Client: The target is a DUF4351 domain-containing protein from Planctomycetia, possibly just one domain of it: MIARTPRERELYESRLKMERDEAARLELAMAEGVAKGRAEGRVEGRTEGRVEGAYAGRIQILQQLLGLPESSPQDLAAMGIEKMSELAERLQAQLRARR

The starting nanobody, numbered sequentially along its chain, is: DVQLQESGGGSVQAGGSLTLSCTASGLVSRIKFAGWYRQAPGKERELIATILSSGIILYKDSVQGRFIITRDNTGDNTKSTVTLQMNRLKPEDTAVYYCNTELRGRNEETWGQGTRVTVSS

Here is the predicted structure of the unmutated complex.
Amino acid sequence: MIARTPRERELYESRLKMERDEAARLELAMAEGVAKGRAEGRVEGRTEGRVEGAYAGRIQILQQLLGLPESSPQDLAAMGIEKMSELAERLQAQLRARR
Amino acid sequence: DVQLQESGGGSVQAGGSLTLSCTASGLVSRIKFAGWYRQAPGKERELIATILSSGIILYKDSVQGRFIITRDNTGDNTKSTVTLQMNRLKPEDTAVYYCNTELRGRNEETWGQGTRVTVSS
Repeated sequence: MIARTPRERELYESRLKMERDEAARLELAMAEGVAKGRAEGRVEGRTEGRVEGAYAGRIQILQQLLGLPESSPQDLAAMGIEKMSELAERLQAQLRARR
Repeated sequence: DVQLQESGGGSVQAGGSLTLSCTASGLVSRIKFAGWYRQAPGKERELIATILSSGIILYKDSVQGRFIITRDNTGDNTKSTVTLQMNRLKPEDTAVYYCNTELRGRNEETWGQGTRVTVSS
């Protein structure tokens, strides 16, 4: 069969929306956790740490979307910005390939 | 609320390039994602590219590798511009293209007016 049924087409066309919405839910959950940590004094925000934290959060979200084990904050902090950027790009490429 | 202004549509020969732009103003710090849909004649509107607040980017398979979405928030926390660079355009890319955003804490999407892209054989 060359053409899909209406239901099959609807599911296929909604897959990108589902991934977008899941990523957005993970972003919200992470932002709420960071806000809670700051209110309780567990997370320090410096200008340099904010850039590194942004990459770390992006990596953890990508790992969850791919179903991979989530890296610890300590492991990510030890990598440094260059290695985190490289890892984020590789994870993003893996996500593109799975679709 | 967020207001959207789209630009950049037009006509081009197959193999050509166009750049679409969408500037959001208002509560831009609350945008959870922004992106582009398109609607070809007689077809349903489809999501083709999106960028989330974290910088994660997702593309529909048919545009992957040809279209590039980017976001620029420089110089003004009250505006965010999302750009879609469309390369190696094909006649099947002919459609009205719509910019789309959704805010945190709201279930409603905001839509641009649409911009027409025509790709000739």

Consultant: All structures and binding effects discussed here are computed predictions, not measurements.

Client: What about G55V+L58D in CDR2? Gly55 grazes the target's Arg58 and Gln92, while Leu58 rests against its Leu16, Glu19, Arg20 and Leu95.

Consultant: The modelled interaction gets much weaker, with no reliable pose. Aspartate may suit that partly greasy patch poorly, though valine could also crowd the loop.

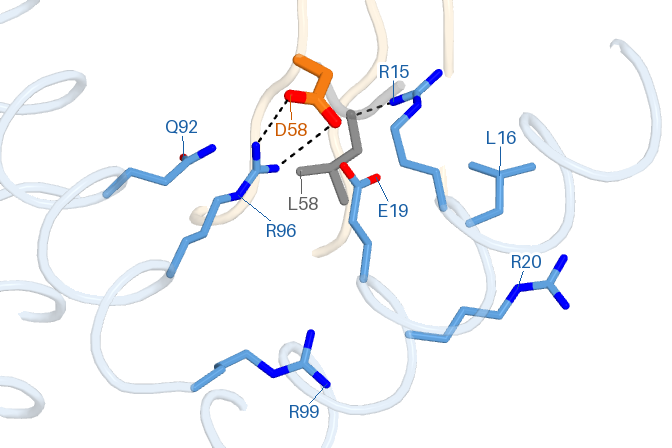
L58D near target Leu16, Glu19 and Arg20, with the old side chain gray, the new one orange and target residues blue, as in all close-ups. Dashes in these pictures mark polar contacts in a single prediction; the text follows the consensus of the predictions, so the two can differ.

Client: And S53A+L58E? Ser53 hydrogen-bonds to the target's Glu27, and Leu58 covers that same patch.

Consultant: This candidate scores far below the start and finds no dependable placement. It removes a hydroxyl and puts acid near the target's Glu19; either could hurt.

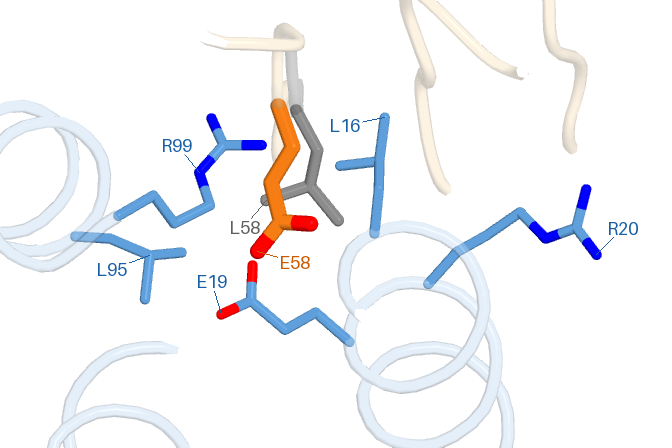
L58E laid onto the earlier pose, near target Leu16, Glu19, Arg20 and Leu95.

Client: What does L52R do? CDR2's Leu52 lies against the target's Ala23, Ala24 and Glu27.

Consultant: By the model, it is far less likely to bind, and its position is uncertain. Despite the nearby acid, arginine is probably too long for this close approach to the helix.

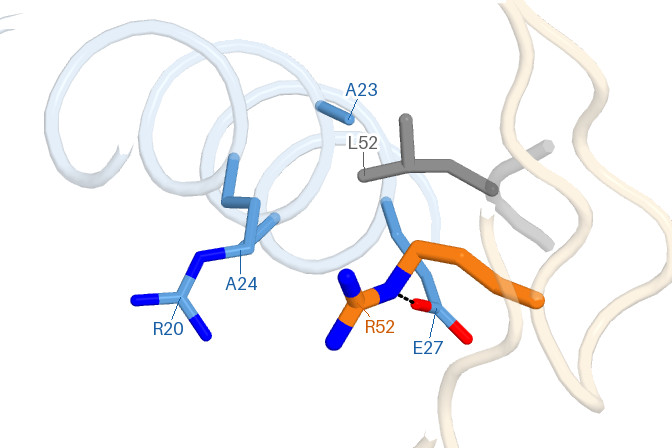
L52R beside target Arg20, Ala23, Ala24 and Glu27.

Client: How about F33D+I56T? Phe33 in CDR1 leans on the target's Arg20 and Ala24, and Ile56 in CDR2 on its Arg58, Ile61 and Leu62.

Consultant: The pair is computed to be strongly unfavorable, leaving no credible complex. Both swaps give up hydrophobic surface, a plausible cause.

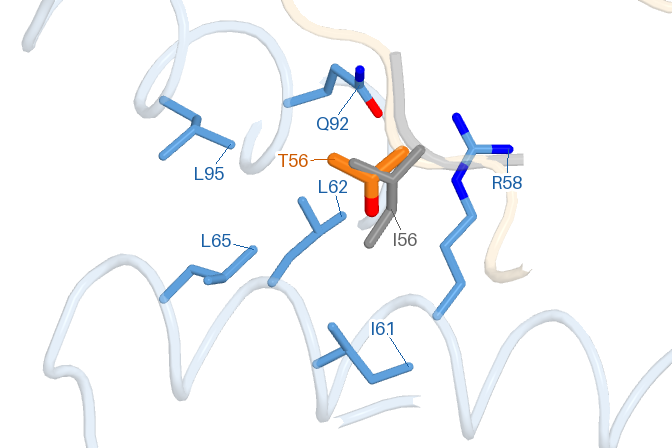
I56T laid onto the earlier pose, near target Arg58, Ile61 and Leu62.

Client: What happens with I57Y+Y59I in CDR2? Ile57 has a backbone hydrogen bond with the target's Gln92, and Tyr59 just brushes its Leu16.

Consultant: The modelled interaction gets stronger, making this the incumbent. Tyr57 keeps the backbone bond, lies against the target's Glu89 and Gln92, and hydrogen-bonds to Glu89. The target's Arg99 gains a backbone bond with binder Ile59 and a salt bridge with binder Asp61. Either swap could be behind the gain.

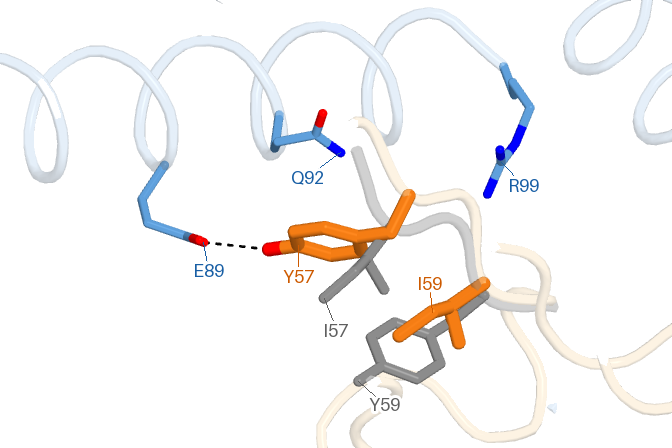
I57Y+Y59I with target Glu89, Gln92 and Arg99.

Client: Suppose we add L52K+Y57W. Leu52 touches the target's Ala23, Ala24 and Glu27, and Tyr57 its Glu89 and Gln92.

Consultant: That scores far below the incumbent, without a trustworthy pose. Lysine may repeat arginine's problem, while tryptophan adds bulk and lacks tyrosine's hydroxyl.

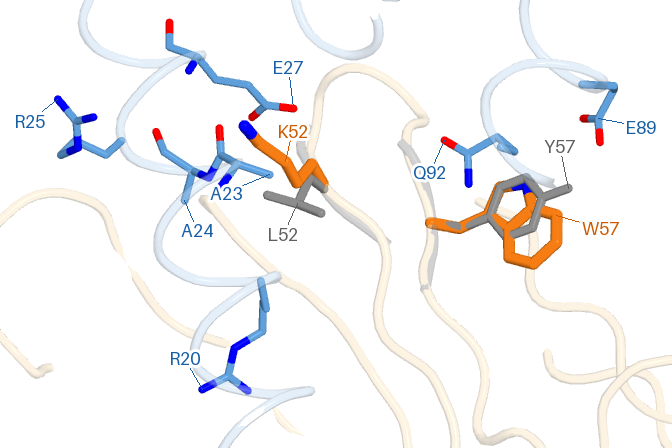
L52K+Y57W laid onto the earlier pose, near target Ala23, Ala24, Glu27, Glu89 and Gln92.

Client: And S54M? CDR2's Ser54 sits against the target's Glu27 and hydrogen-bonds to it, with backbone bonds to its Glu27 and Arg58.

Consultant: It is more likely to bind, by the model, and becomes the incumbent. Met54 keeps the backbone bonds and reaches across the target's Glu27, Met30 and Gly57. That nonpolar coverage seems to outweigh the lost hydroxyl. Binder Ser53 also gains a backbone bond to Glu27, while binder Leu58 leaves the target's Leu95.

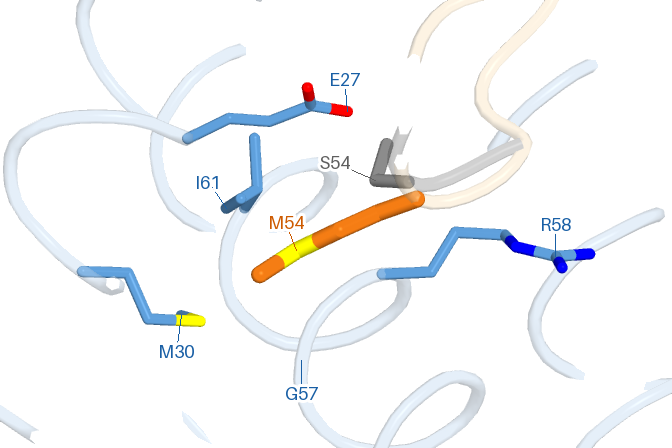
S54M among target Glu27, Met30, Gly57 and Arg58.

Client: What of L52P+G55S? Leu52 meets the target's Ala23, Ala24 and Glu27; Gly55 only skims its Glu27 and Arg58.

Consultant: Binding is computed to be far less favorable, and no convincing pose emerges. Adding proline or losing glycine restricts the backbone, so either might distort CDR2.

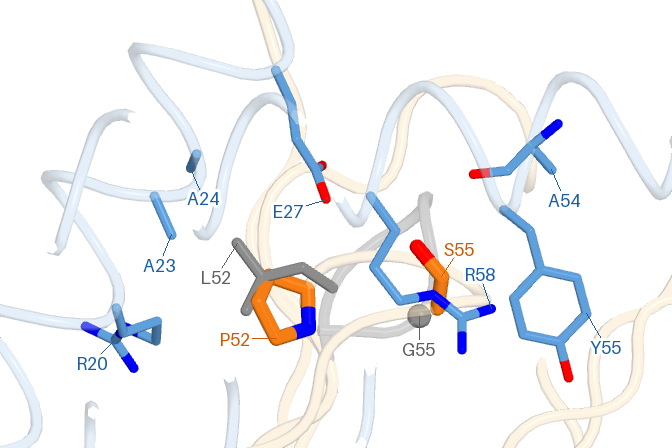
L52P+G55S laid onto the earlier pose, near target Ala23, Ala24, Glu27 and Arg58.

Client: How does L58R+E109D fare? Leu58 contacts the target's Leu16, Glu19 and Arg20, and CDR3's Glu109 now barely reaches that arginine.

Consultant: The modelled interaction weakens sharply, with no settled arrangement. Charge of either sign at binder position 58 has now accompanied a large drop, suggesting a nonpolar preference, though always alongside another swap.

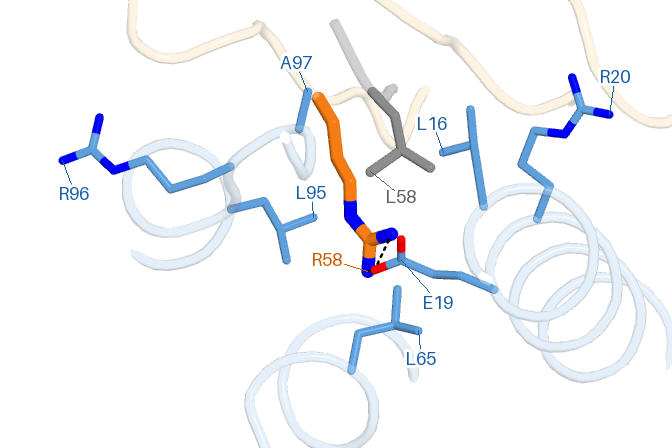
L58R near target Leu16, Glu19 and Arg20.

Client: And L52T+R104Y? Leu52 still rests on the target's Ala23, Ala24 and Glu27, while CDR3's Arg104 grazes its Leu28.

Consultant: This candidate scores above the incumbent and replaces it. Thr52 hydrogen-bonds to the target's Glu27, Tyr104 settles on its Leu28, and Ile56 picks up its Ala23. Framework Tyr37 loses its bond to the target's Arg20, and binder Leu47 and Leu58 leave its Leu16. The compact hydroxyl, the aromatic ring or both may be helping.

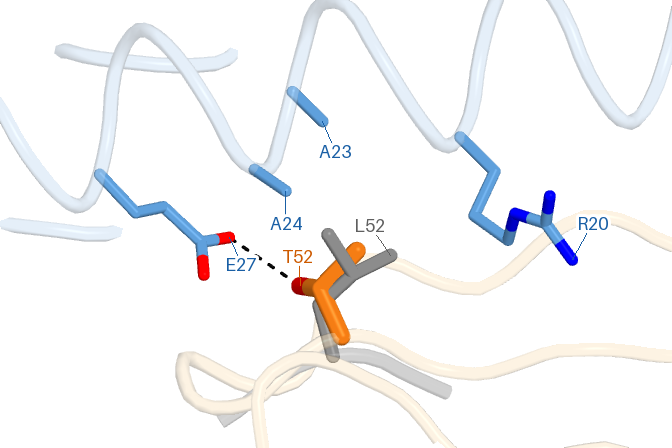
L52T beside target Arg20, Ala23, Ala24 and Glu27.

Client: What about reverting with T52L+I59Y? Thr52 bonds to the target's Glu27, and Ile59's backbone to its Arg99.

Consultant: The modelled interaction gets weaker, so both stay as they were. Leucine regains its old packing and some framework contacts return, but both hydrogen bonds vanish, which may explain the loss.

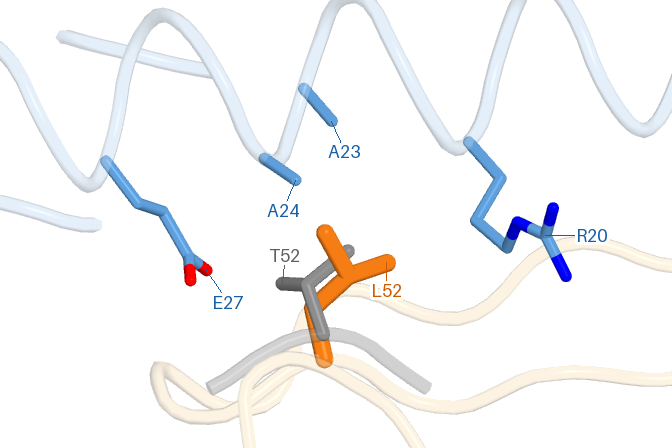
T52L beside target Arg20, Ala23, Ala24 and Glu27.

Client: And reverting with M54S+Y57I? Met54 covers the target's Glu27, Met30 and Gly57, and Tyr57 engages its Glu89 and Gln92.

Consultant: It scores far below the incumbent. The backbone bonds survive and serine again bonds to the target's Glu27, but the packing on its Met30, Gly57, Glu89 and Gln92 goes, as does the Glu89 bond. The larger side chains appear to supply what the backbone cannot.

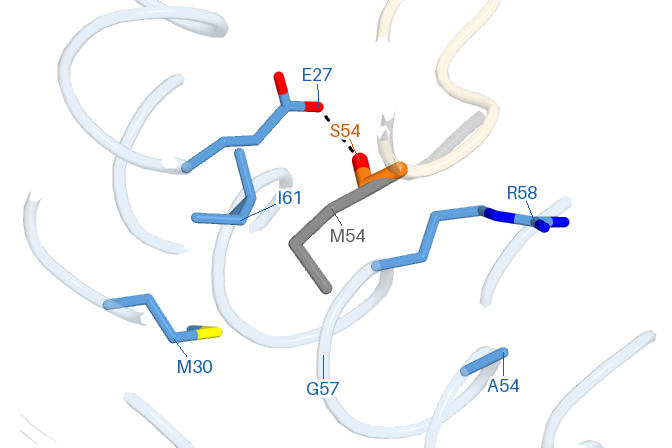
M54S among target Glu27, Met30, Gly57 and Arg58.

Client: What does M54D do? Besides that packing, Met54 has backbone bonds to the target's Glu27 and Arg58.

Consultant: It is much less likely to bind, by the model, and cannot be placed reliably. Aspartate presumably repels the target's Glu27 while giving up nonpolar coverage, a penalty neutral serine partly avoids.

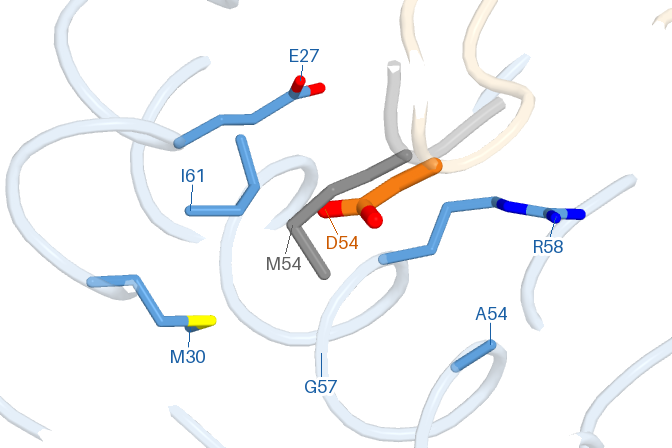
M54D laid onto the earlier pose, near target Glu27, Met30, Gly57 and Arg58.

Client: How about S53Y? Ser53 bonds to the target's Glu27 through both backbone and side chain.

Consultant: It scores about level with the incumbent, which stays. Tyr53 hardly touches that glutamate, so the serine's bonds look dispensable; the contacts don't show what compensates.

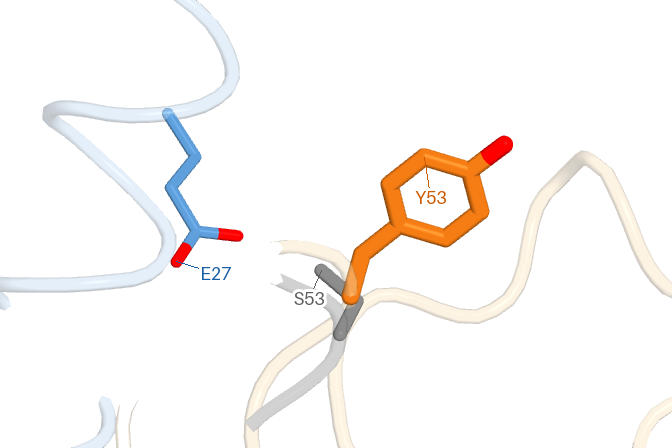
S53Y beside target Glu27.

Client: What about F33E+T52R? Phe33 lies on the target's Arg20, and Thr52 bonds to its Glu27.

Consultant: The pair is computed to be highly unfavorable, with no believable pose. Both swaps offer opposite charges to the target, but packing may matter more, and arginine at 52 was already costly alone.

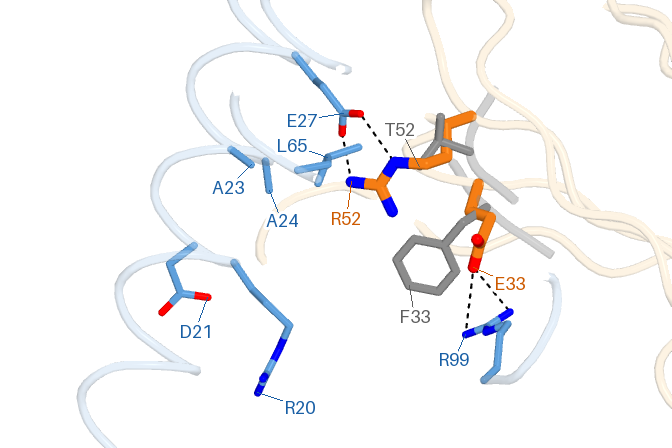
F33E+T52R near target Arg20, Ala23, Ala24 and Glu27.

Client: And F33E+Y57S? Phe33 rests on the target's Arg20, while Tyr57 holds its Glu89 and Gln92.

Consultant: The modelled interaction gets far weaker, and the pose is uncertain. Each swap strips an aromatic ring from the interface, so either could be responsible.

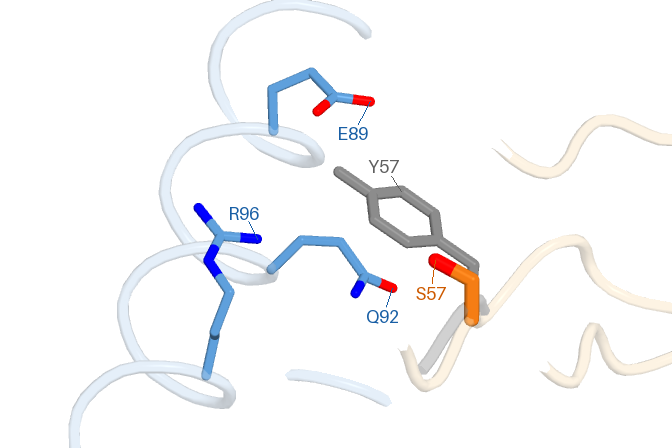
Y57S laid onto the earlier pose, near target Glu89, Gln92 and Arg96.

Client: Which design is best overall?

Consultant: The one carrying L52T+S54M+I57Y+Y59I+R104Y. It scores far above the start, with a moderately confident predicted interface: DVQLQESGGGSVQAGGSLTLSCTASGLVSRIKFAGWYRQAPGKERELIATITSMGIYLIKDSVQGRFIITRDNTGDNTKSTVTLQMNRLKPEDTAVYYCNTELYGRNEETWGQGTRVTVSS

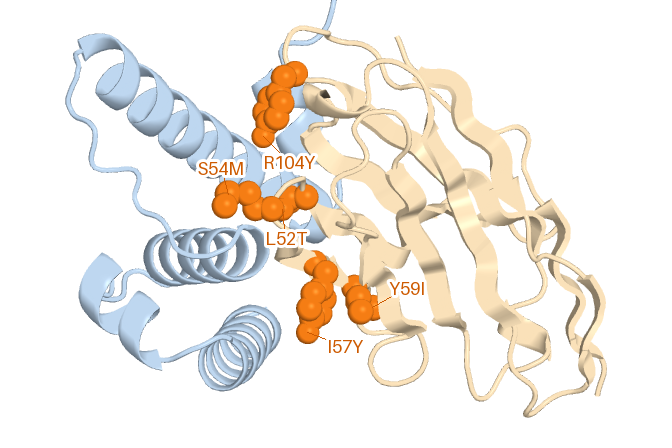
The final complex, target pale blue and binder pale orange, with side chains that differ from the start as orange spheres.

Client: So what does this target want from a binder?

Consultant: The predictions favor an interface led by CDR2. The clearest preference is methionine at binder position 54, spanning the target's Glu27, Met30 and Gly57. With support only from paired swaps, they also favor a small hydroxyl at 52 for the target's Glu27, tyrosine at 57 for its Glu89 and Gln92, isoleucine at 59 bonding through the backbone to its Arg99, and tyrosine at 104 on its Leu28.

They favor keeping binder Phe33 and Leu58 against the target's Arg20, and Ile56 against its Ile61 and Leu62, while binder position 53 accepts serine or tyrosine. They argue against arginine at binder position 52 and aspartate at 54 and, less certainly, against charge at 33 or 58 and replacing Gly55. Even on this heavily charged target, the model prefers close packing and neutral hydrogen-bonding groups to added charges.